# Editing an antibody against a DUF3601 domain-containing protein

The target is a DUF3601 domain-containing protein from Bacteroidota.

Target sequence: MVSVETCNGHLSDLRQGDRIKVIRGFKDFDGDEIKPDTVWTFVSYNYFPYDDGYTFTFDEGVIRLAGIDERNVLVLENAPQYFDLLT

Starting antibody Fv, numbered sequentially along each chain: VH: EVQLQQSGAELVRAGSSVKMSCKASGYTFKNHDINWVKQRPGQGLEWIGYIKPNRGFTKYNEKFKGKTTLTVDKSSSTAYMQLRSLTSEDSAVYFCARLKREGNALFFDYWGQGTTLTVSS VL: DISMTQGTSSLSARLGDRVTISCRASQDINGWLNWYQQKPDGTVSLLIYYASNLHSGVPSRFSGSGSGTDYSLTISTLEQEDIATYFCQQIGSTHITFGGGTKLEIK

This is the structural model for those sequences.
């Protein structure tokens, strides 16, 4: 399943209760490892101009992705390569 | 309780470098950015930049690039600021402050006591 | 860069007065505005965050208001311990800036 083709390929398009599966691992802005096969349930996000960054909150944890970090920009702009939306 | 303890006052000669410290306690050091702020006598507060302790990622005010290097030692929960090529314009009190994220808000909830730097010619 | 202008650099008022300190941003900062108090001994502490939220432990006589470019800090009933310099801060961009400060004195 590829959710991001219908959602412009950005995690900010998720709605509360959407479930995602990580299909490629990465490190988030805070340095936390986000491992493949992780399945999390989306709660909400916050945007912060301070680091041009998002905090994506899930029932299971948090993912920080910041626009001032080139590695994070790759994830934000290529979400279908990192996440599946499960239905 | 959260505390940021800064190193003592410095008197240094123009042209030299100085490194000051900000030791954190009472919280998980890697989880909060440390921002640095300059205050010259009789002047307001000027943001220098921040460091993310877990990654060592730094963001600088462009005015302070080349002047300032921010580092951390995670094992001692200490942030450092080095100032180089000192001039009288660098004489100031320097603060470290902890960034807190809460909902849609960001703020400096704890500040160190400040380190006074005096640069002599 | 977003510049922050406080309406006055110093202000004198009497005990019990209502005091308002203004802060204007050079562009819309969407409520990402904080207020800090610096006591005469140099100690800096947070008062108000995100324009209007009172930080824990701060007396209820302090309040913040405003939106867009115009913000203010109000002390409803001035007390002796409120002698300090007050700074606004915008954190609505990747470059943090502070207002010039308003030194509050009691006459």

All structures and binding changes here are computed predictions, not measurements.

## Light-chain Ser93→Met

Q: Is light-chain Ser93→Met likely to make the antibody stickier toward the target?

A: No, it is predicted to be less sticky. Both side chains at this CDR-L3 position only graze target Pro49 and Tyr50, so the longer methionine adds no real packing. Elsewhere, heavy-chain Lys52 loses its salt bridge to target Asp30, which may contribute.

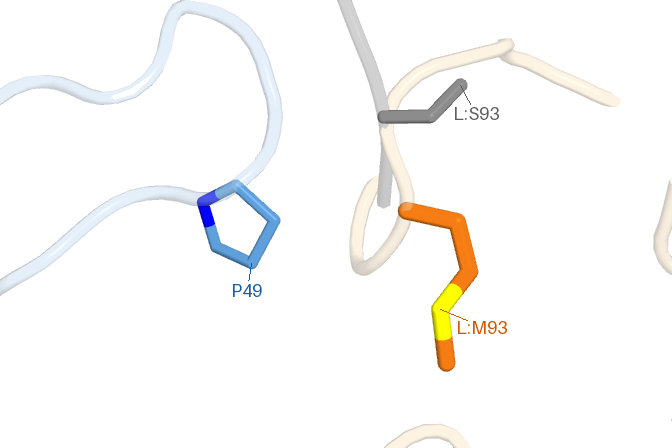
Light-chain Ser93→Met near target Pro49, with the old side chain gray, the new one orange and the target blue. Throughout, dashed lines are the polar contacts of just the one model drawn; the discussion ignores those that don't recur across predictions.

## Heavy-chain Tyr50→Leu

Q: How does predicted affinity change with heavy-chain Tyr50→Leu?

A: Predicted affinity falls sharply. This CDR-H2 tyrosine rests against the target's own Tyr50. Leucine still reaches that residue, but a branched side chain is probably a poor substitute for a broad, flat ring.

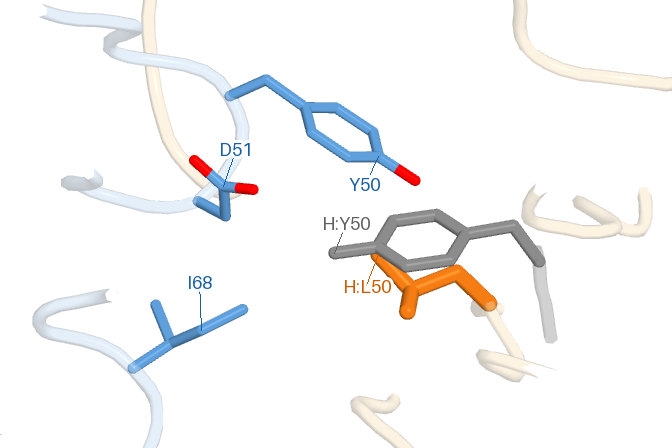
Heavy-chain Tyr50→Leu with target Tyr50, Asp51 and Ile68.

## Heavy-chain Arg101→Glu

Q: How does the heavy-chain Arg101→Glu candidate bind compared with the parent sequence?

A: It is predicted to bind about as well. The CDR-H3 arginine forms a salt bridge with target Asp51 but sits near the like-charged target Arg64. Glutamate instead lies against target Phe48 and hydrogen-bonds to target Thr55, while heavy-chain Asn104 loses its bond to target Asn46. Gains and losses seem to cancel, and arginine stays.

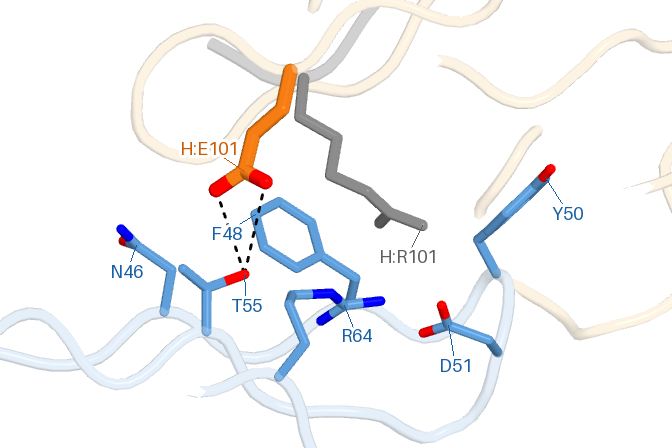
Heavy-chain Arg101→Glu with target Phe48, Asp51, Thr55 and Arg64.

## Heavy-chain Arg55→Ala

Q: With heavy-chain Arg55→Ala, would the antibody hold the target more firmly?

A: Yes, the predicted hold is firmer, and the edit joins the parent sequence. In CDR-H2, arginine lies along target Phe29, Asp30 and Gly31, bonds to the backbone there and forms a salt bridge with target Asp69. Alanine keeps only the contact with target Asp30. However, arginine also sits near target Arg71, so relief from that repulsion may outweigh the losses.

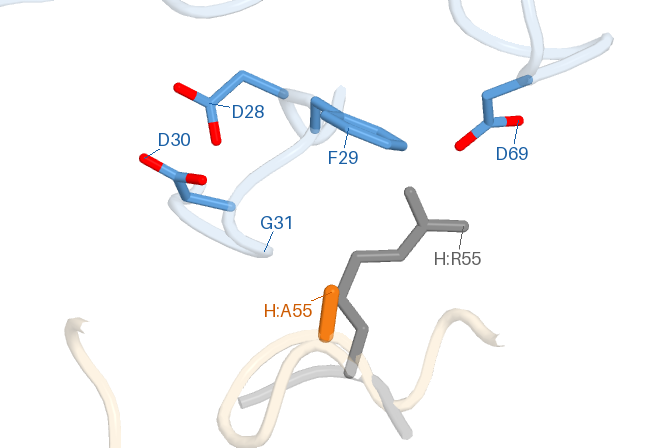
Heavy-chain Arg55→Ala with target Phe29, Asp30, Gly31 and Asp69.

## Heavy-chain Ala55→Pro and Leu99→Asp, light-chain Thr94→Asp

Q: Do heavy-chain Ala55→Pro and Leu99→Asp, with light-chain Thr94→Asp, damage binding?

A: They do; predicted binding suffers badly. The old residues pack against target Asp30, Tyr50 and Asp51, respectively, and their replacements at most brush the target. Adding negative charge near an acidic surface is plausibly costly, but no single edit can be blamed.

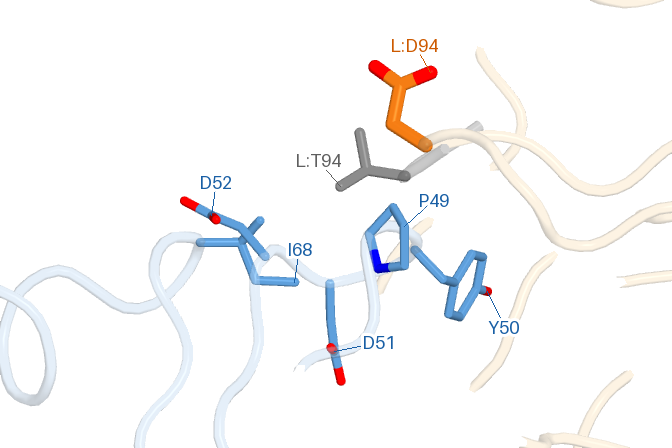
Light-chain Thr94→Asp with target Pro49, Tyr50, Asp51 and Asp52.

## Light-chain Thr94→Ser

Q: True or false: light-chain Thr94→Ser makes the antibody a weaker binder.

A: True, it is predicted to become weaker. This CDR-L3 threonine sits against target Asp51, whereas serine only skims target Pro49 and Tyr50. Both carry a hydroxyl, which suggests that threonine's extra methyl group supplies useful packing.

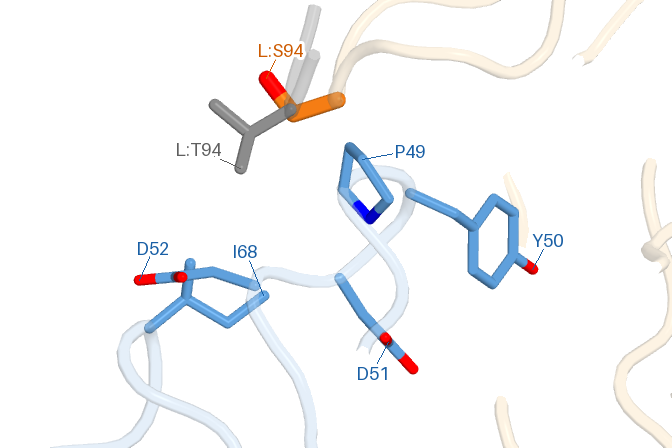
Light-chain Thr94→Ser with target Pro49, Tyr50 and Asp51.

## Light-chain Ser93→Trp

Q: Is light-chain Ser93→Trp likely to make the antibody stickier?

A: No, it is expected to be less sticky. Despite its size, tryptophan stays at the fringe of target Pro49 and Tyr50, just as serine does. The contacts do not explain the decline.

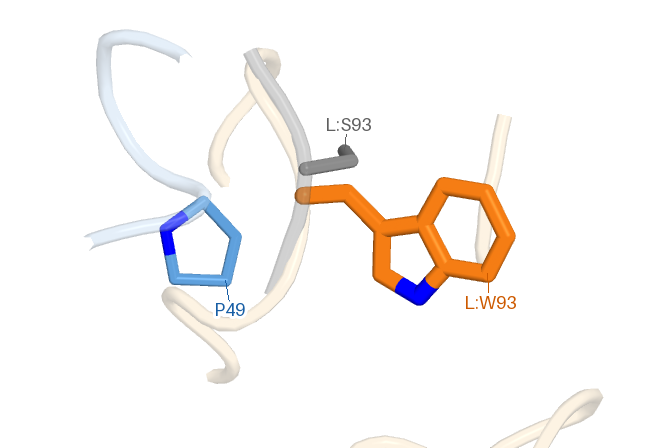
Light-chain Ser93→Trp near target Pro49.

## Light-chain Gly92→His

Q: What happens to predicted affinity with light-chain Gly92→His?

A: Predicted affinity falls. Either residue makes only glancing contact with target Pro49, though heavy-chain Arg101 now loses its packing against target Arg64. CDR-L3 may have trouble accommodating a bulky ring here.

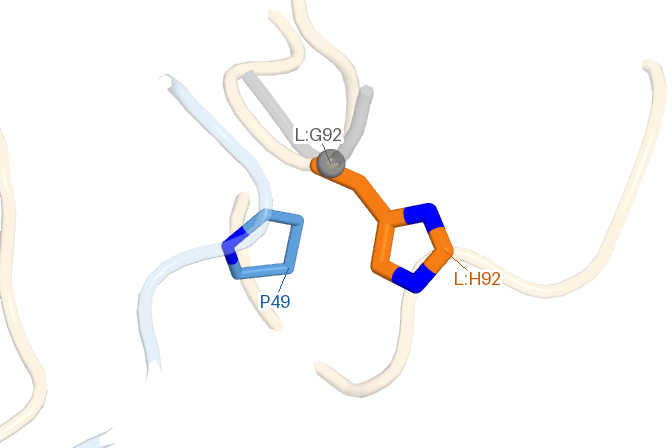
Light-chain Gly92→His near target Pro49.

## Heavy-chain Tyr50→Glu

Q: How does the heavy-chain Tyr50→Glu candidate compare with the parent sequence?

A: It is modelled to bind more weakly. Glutamate keeps contact with target Tyr50 and adds a hydrogen bond to it. That target ring, however, loses its bond to heavy-chain Asp33 and its packing with heavy-chain Leu99. A new polar contact apparently cannot replace an aromatic neighbor.

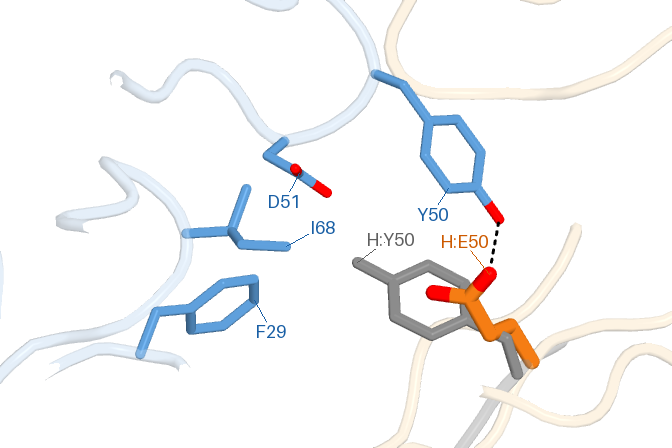
Heavy-chain Tyr50→Glu with target Phe29, Tyr50, Asp51 and Ile68.

## Light-chain Ile91→Tyr

Q: Would light-chain Ile91→Tyr give a firmer hold on the target?

A: No, the predicted hold is about as firm as before. Isoleucine in CDR-L3 presses against target Tyr50, which the new tyrosine merely grazes. Gains elsewhere, including a salt bridge from heavy-chain Lys30 to target Asp32, may compensate. Isoleucine stays.

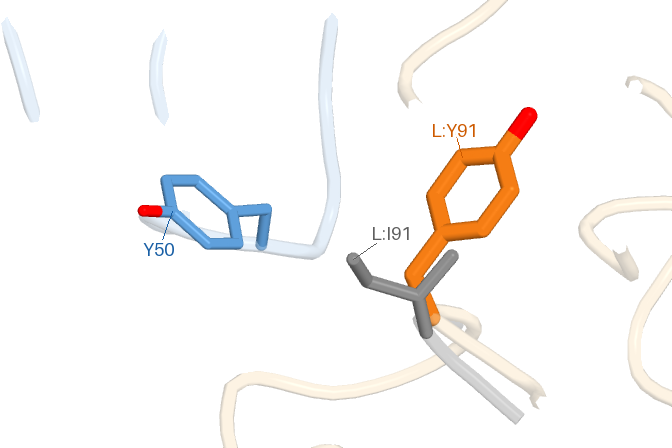
Light-chain Ile91→Tyr beside target Tyr50.

## Heavy-chain Asp33→Thr

Q: Does heavy-chain Asp33→Thr damage binding?

A: It does; predicted binding suffers severely. In the parent sequence, this CDR-H1 aspartate hydrogen-bonds to target Tyr50. The candidate cannot be placed reliably on the target, so threonine's contacts and the cause of the drop remain uncertain.

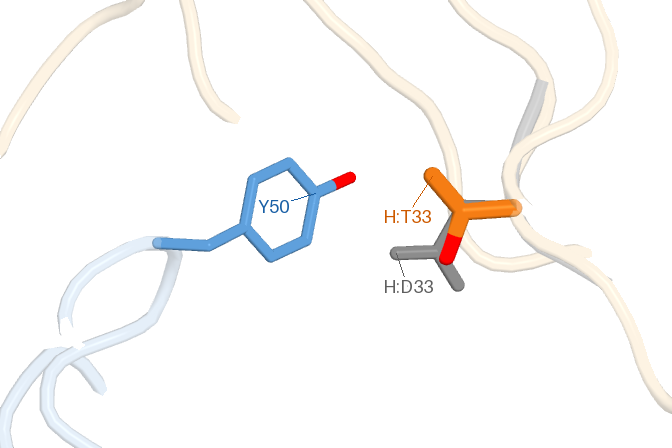
Heavy-chain Asp33→Thr, laid onto the parent sequence's pose, beside target Tyr50.

## Heavy-chain Leu106→Val

Q: True or false: heavy-chain Leu106→Val weakens binding.

A: False, predicted binding strengthens, and the edit is carried forward. Both residues meet target Phe48 and Tyr50 from CDR-H3. With valine, heavy-chain Arg101 also settles against target Phe48. The shorter side chain may preserve the hydrophobic contact while making room for its neighbor.

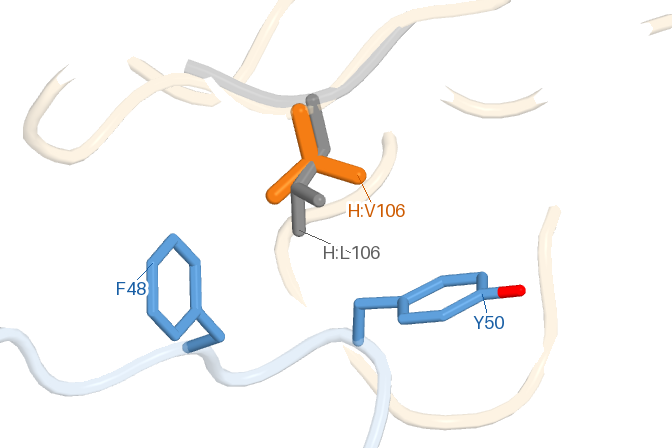
Heavy-chain Leu106→Val with target Phe48 and Tyr50.

## Heavy-chain Lys30→Arg and Tyr50→Phe, light-chain Ile91→Met

Q: Are heavy-chain Lys30→Arg and Tyr50→Phe, with light-chain Ile91→Met, likely to make the antibody stickier?

A: Yes, it is predicted to be stickier, and all three edits enter the parent sequence. In CDR-H1, arginine forms a salt bridge with target Asp32, where lysine has no lasting contact. Phenylalanine and methionine keep their predecessors' packing against target Tyr50.

That target tyrosine now hydrogen-bonds to heavy-chain Arg101 instead of heavy-chain Asp33 and Asn35, and heavy-chain Arg101 gives up its salt bridge to target Asp51. The new charge pair or a better fit around the ring could explain the gain, but the credit belongs to the set.

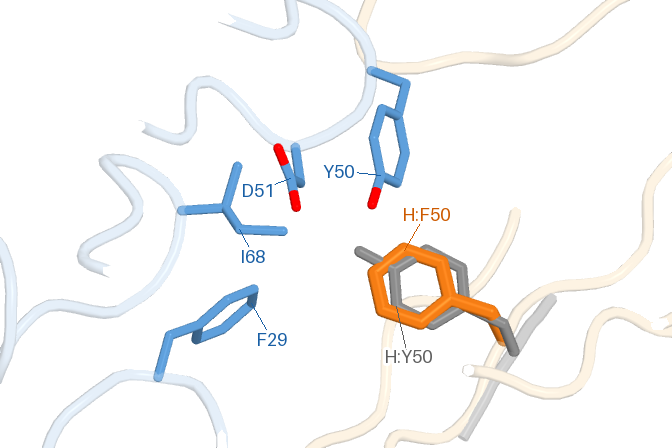
Heavy-chain Tyr50→Phe with target Phe29, Tyr50, Asp51 and Ile68.

## Heavy-chain Asn104→Asp and Ala105→Ser, light-chain Gly92→Ala

Q: How does predicted affinity respond to heavy-chain Asn104→Asp and Ala105→Ser, with light-chain Gly92→Ala?

A: Predicted affinity holds steady, and the edits are not kept. In CDR-H3, aspartate preserves asparagine's hydrogen bond to target Asn46. The new serine and alanine only brush target Phe48 and Pro49, respectively, like the small residues they replace.

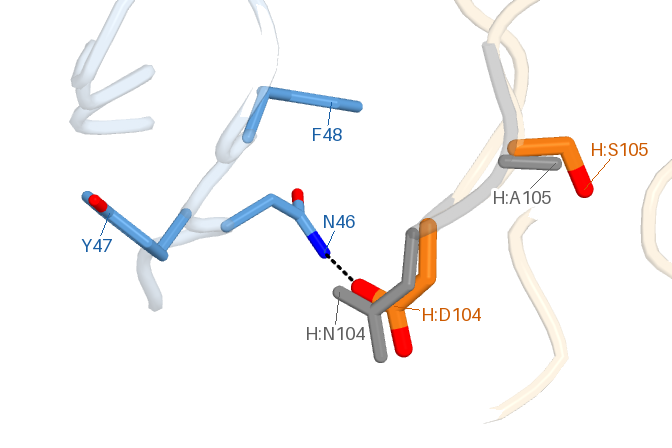
Heavy-chain Asn104→Asp and Ala105→Ser with target Asn46, Tyr47 and Phe48.

## Heavy-chain Lys59→Met and Leu99→Asn, light-chain Trp32→Phe

Q: How does a candidate with heavy-chain Lys59→Met and Leu99→Asn, plus light-chain Trp32→Phe, compare with the parent sequence?

A: It is predicted to bind far more weakly. Methionine in CDR-H2 maintains contact with target Ile68, as phenylalanine in CDR-L1 does with target Pro49. In CDR-H3, asparagine replaces leucine's packing against target Tyr50 with a hydrogen bond. Lost hydrophobic surface is a plausible cause, though the edits cannot be separated.

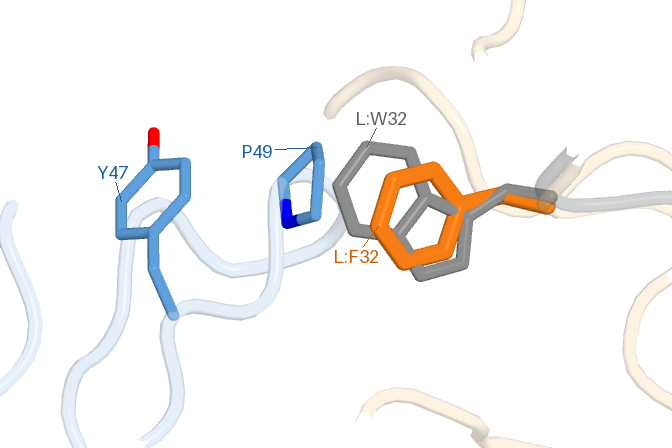
Light-chain Trp32→Phe with target Tyr47 and Pro49.

## Heavy-chain Ala55→Ser

Q: Would the antibody hold on more firmly with heavy-chain Ala55→Ser?

A: No, it is expected to hold about as firmly, so alanine stays. Serine trades alanine's packing against target Asp30 for a light touch along target Phe29, Asp30 and Gly31. Being small and uncharged may matter more here than any particular contact.

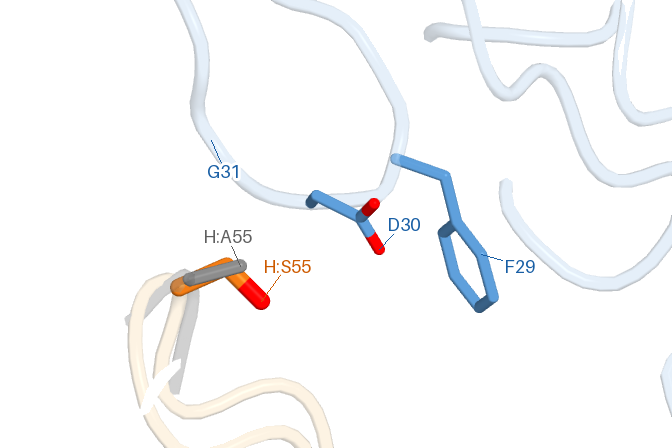
Heavy-chain Ala55→Ser with target Phe29, Asp30 and Gly31.

## Heavy-chain Asn54→Ser

Q: Does heavy-chain Asn54→Ser harm binding?

A: It doesn't; predicted binding is stable. Both CDR-H2 residues hydrogen-bond to the backbone of target Asp30. Serine also packs against that residue, while heavy-chain Lys52 and Ala55 stop doing so. The exchange appears even, and asparagine stays.

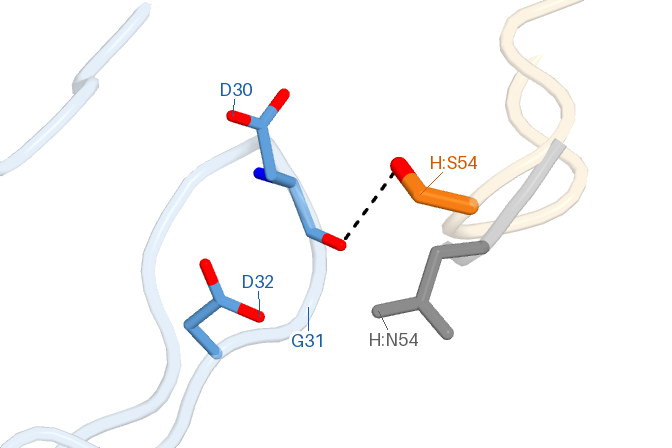
Heavy-chain Asn54→Ser with target Asp30, Gly31 and Asp32.

## Heavy-chain Phe57→Leu

Q: True or false: heavy-chain Phe57→Leu makes a weaker binder.

A: True, predicted binding weakens. The CDR-H2 phenylalanine spans target Phe29, Ile68 and Asp69, and leucine reaches only the latter two. Heavy-chain Lys52 also loses its salt bridge to target Asp30. The ring's breadth probably helps it bridge these target loops.

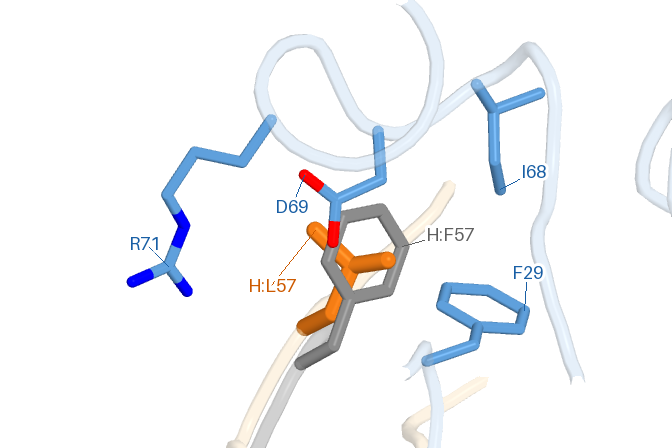
Heavy-chain Phe57→Leu with target Phe29, Ile68, Asp69 and Arg71.

## The final design

The best design carries heavy-chain Lys30→Arg, Tyr50→Phe, Arg55→Ala and Leu106→Val, plus light-chain Ile91→Met. It is predicted to bind far better than the starting antibody, with a confidently modelled interface.

Final sequence: VH: EVQLQQSGAELVRAGSSVKMSCKASGYTFRNHDINWVKQRPGQGLEWIGFIKPNAGFTKYNEKFKGKTTLTVDKSSSTAYMQLRSLTSEDSAVYFCARLKREGNAVFFDYWGQGTTLTVSS VL: DISMTQGTSSLSARLGDRVTISCRASQDINGWLNWYQQKPDGTVSLLIYYASNLHSGVPSRFSGSGSGTDYSLTISTLEQEDIATYFCQQMGSTHITFGGGTKLEIK

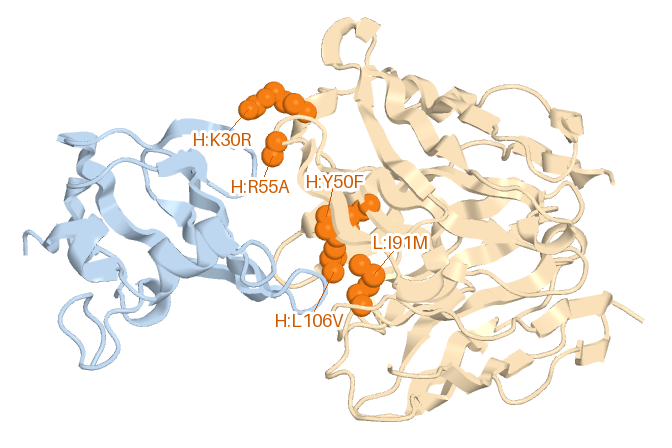
The whole final complex, with the target pale blue, the antibody pale orange and side chains that differ from the start as orange spheres.

## What this target wants from a binder

The predictions favor a largely hydrophobic cradle for target Phe48, Pro49 and especially Tyr50. It combines an aromatic ring at heavy-chain position 50 with heavy-chain Leu99, a compact heavy-chain Val106, and light-chain Trp32, Met91 and Thr94. Support for heavy-chain Leu99 and light-chain Trp32 and Met91 comes only from contacts and combined edits.

Along target Phe29 to Asp32, they favor an aromatic heavy-chain Phe57, a hydrogen-bonding residue at heavy-chain position 54, and alanine or serine at position 55. Heavy-chain Lys52 and Arg30 supply positive partners for target Asp30 and Asp32, though neither is tested alone.

The predictions disfavor bulky residues at light-chain positions 92 and 93, trimming light-chain Thr94 to serine, and replacing heavy-chain Asp33 with threonine. They also argue against trading the packing around target Tyr50 for polar side chains, even when those offer a new hydrogen bond.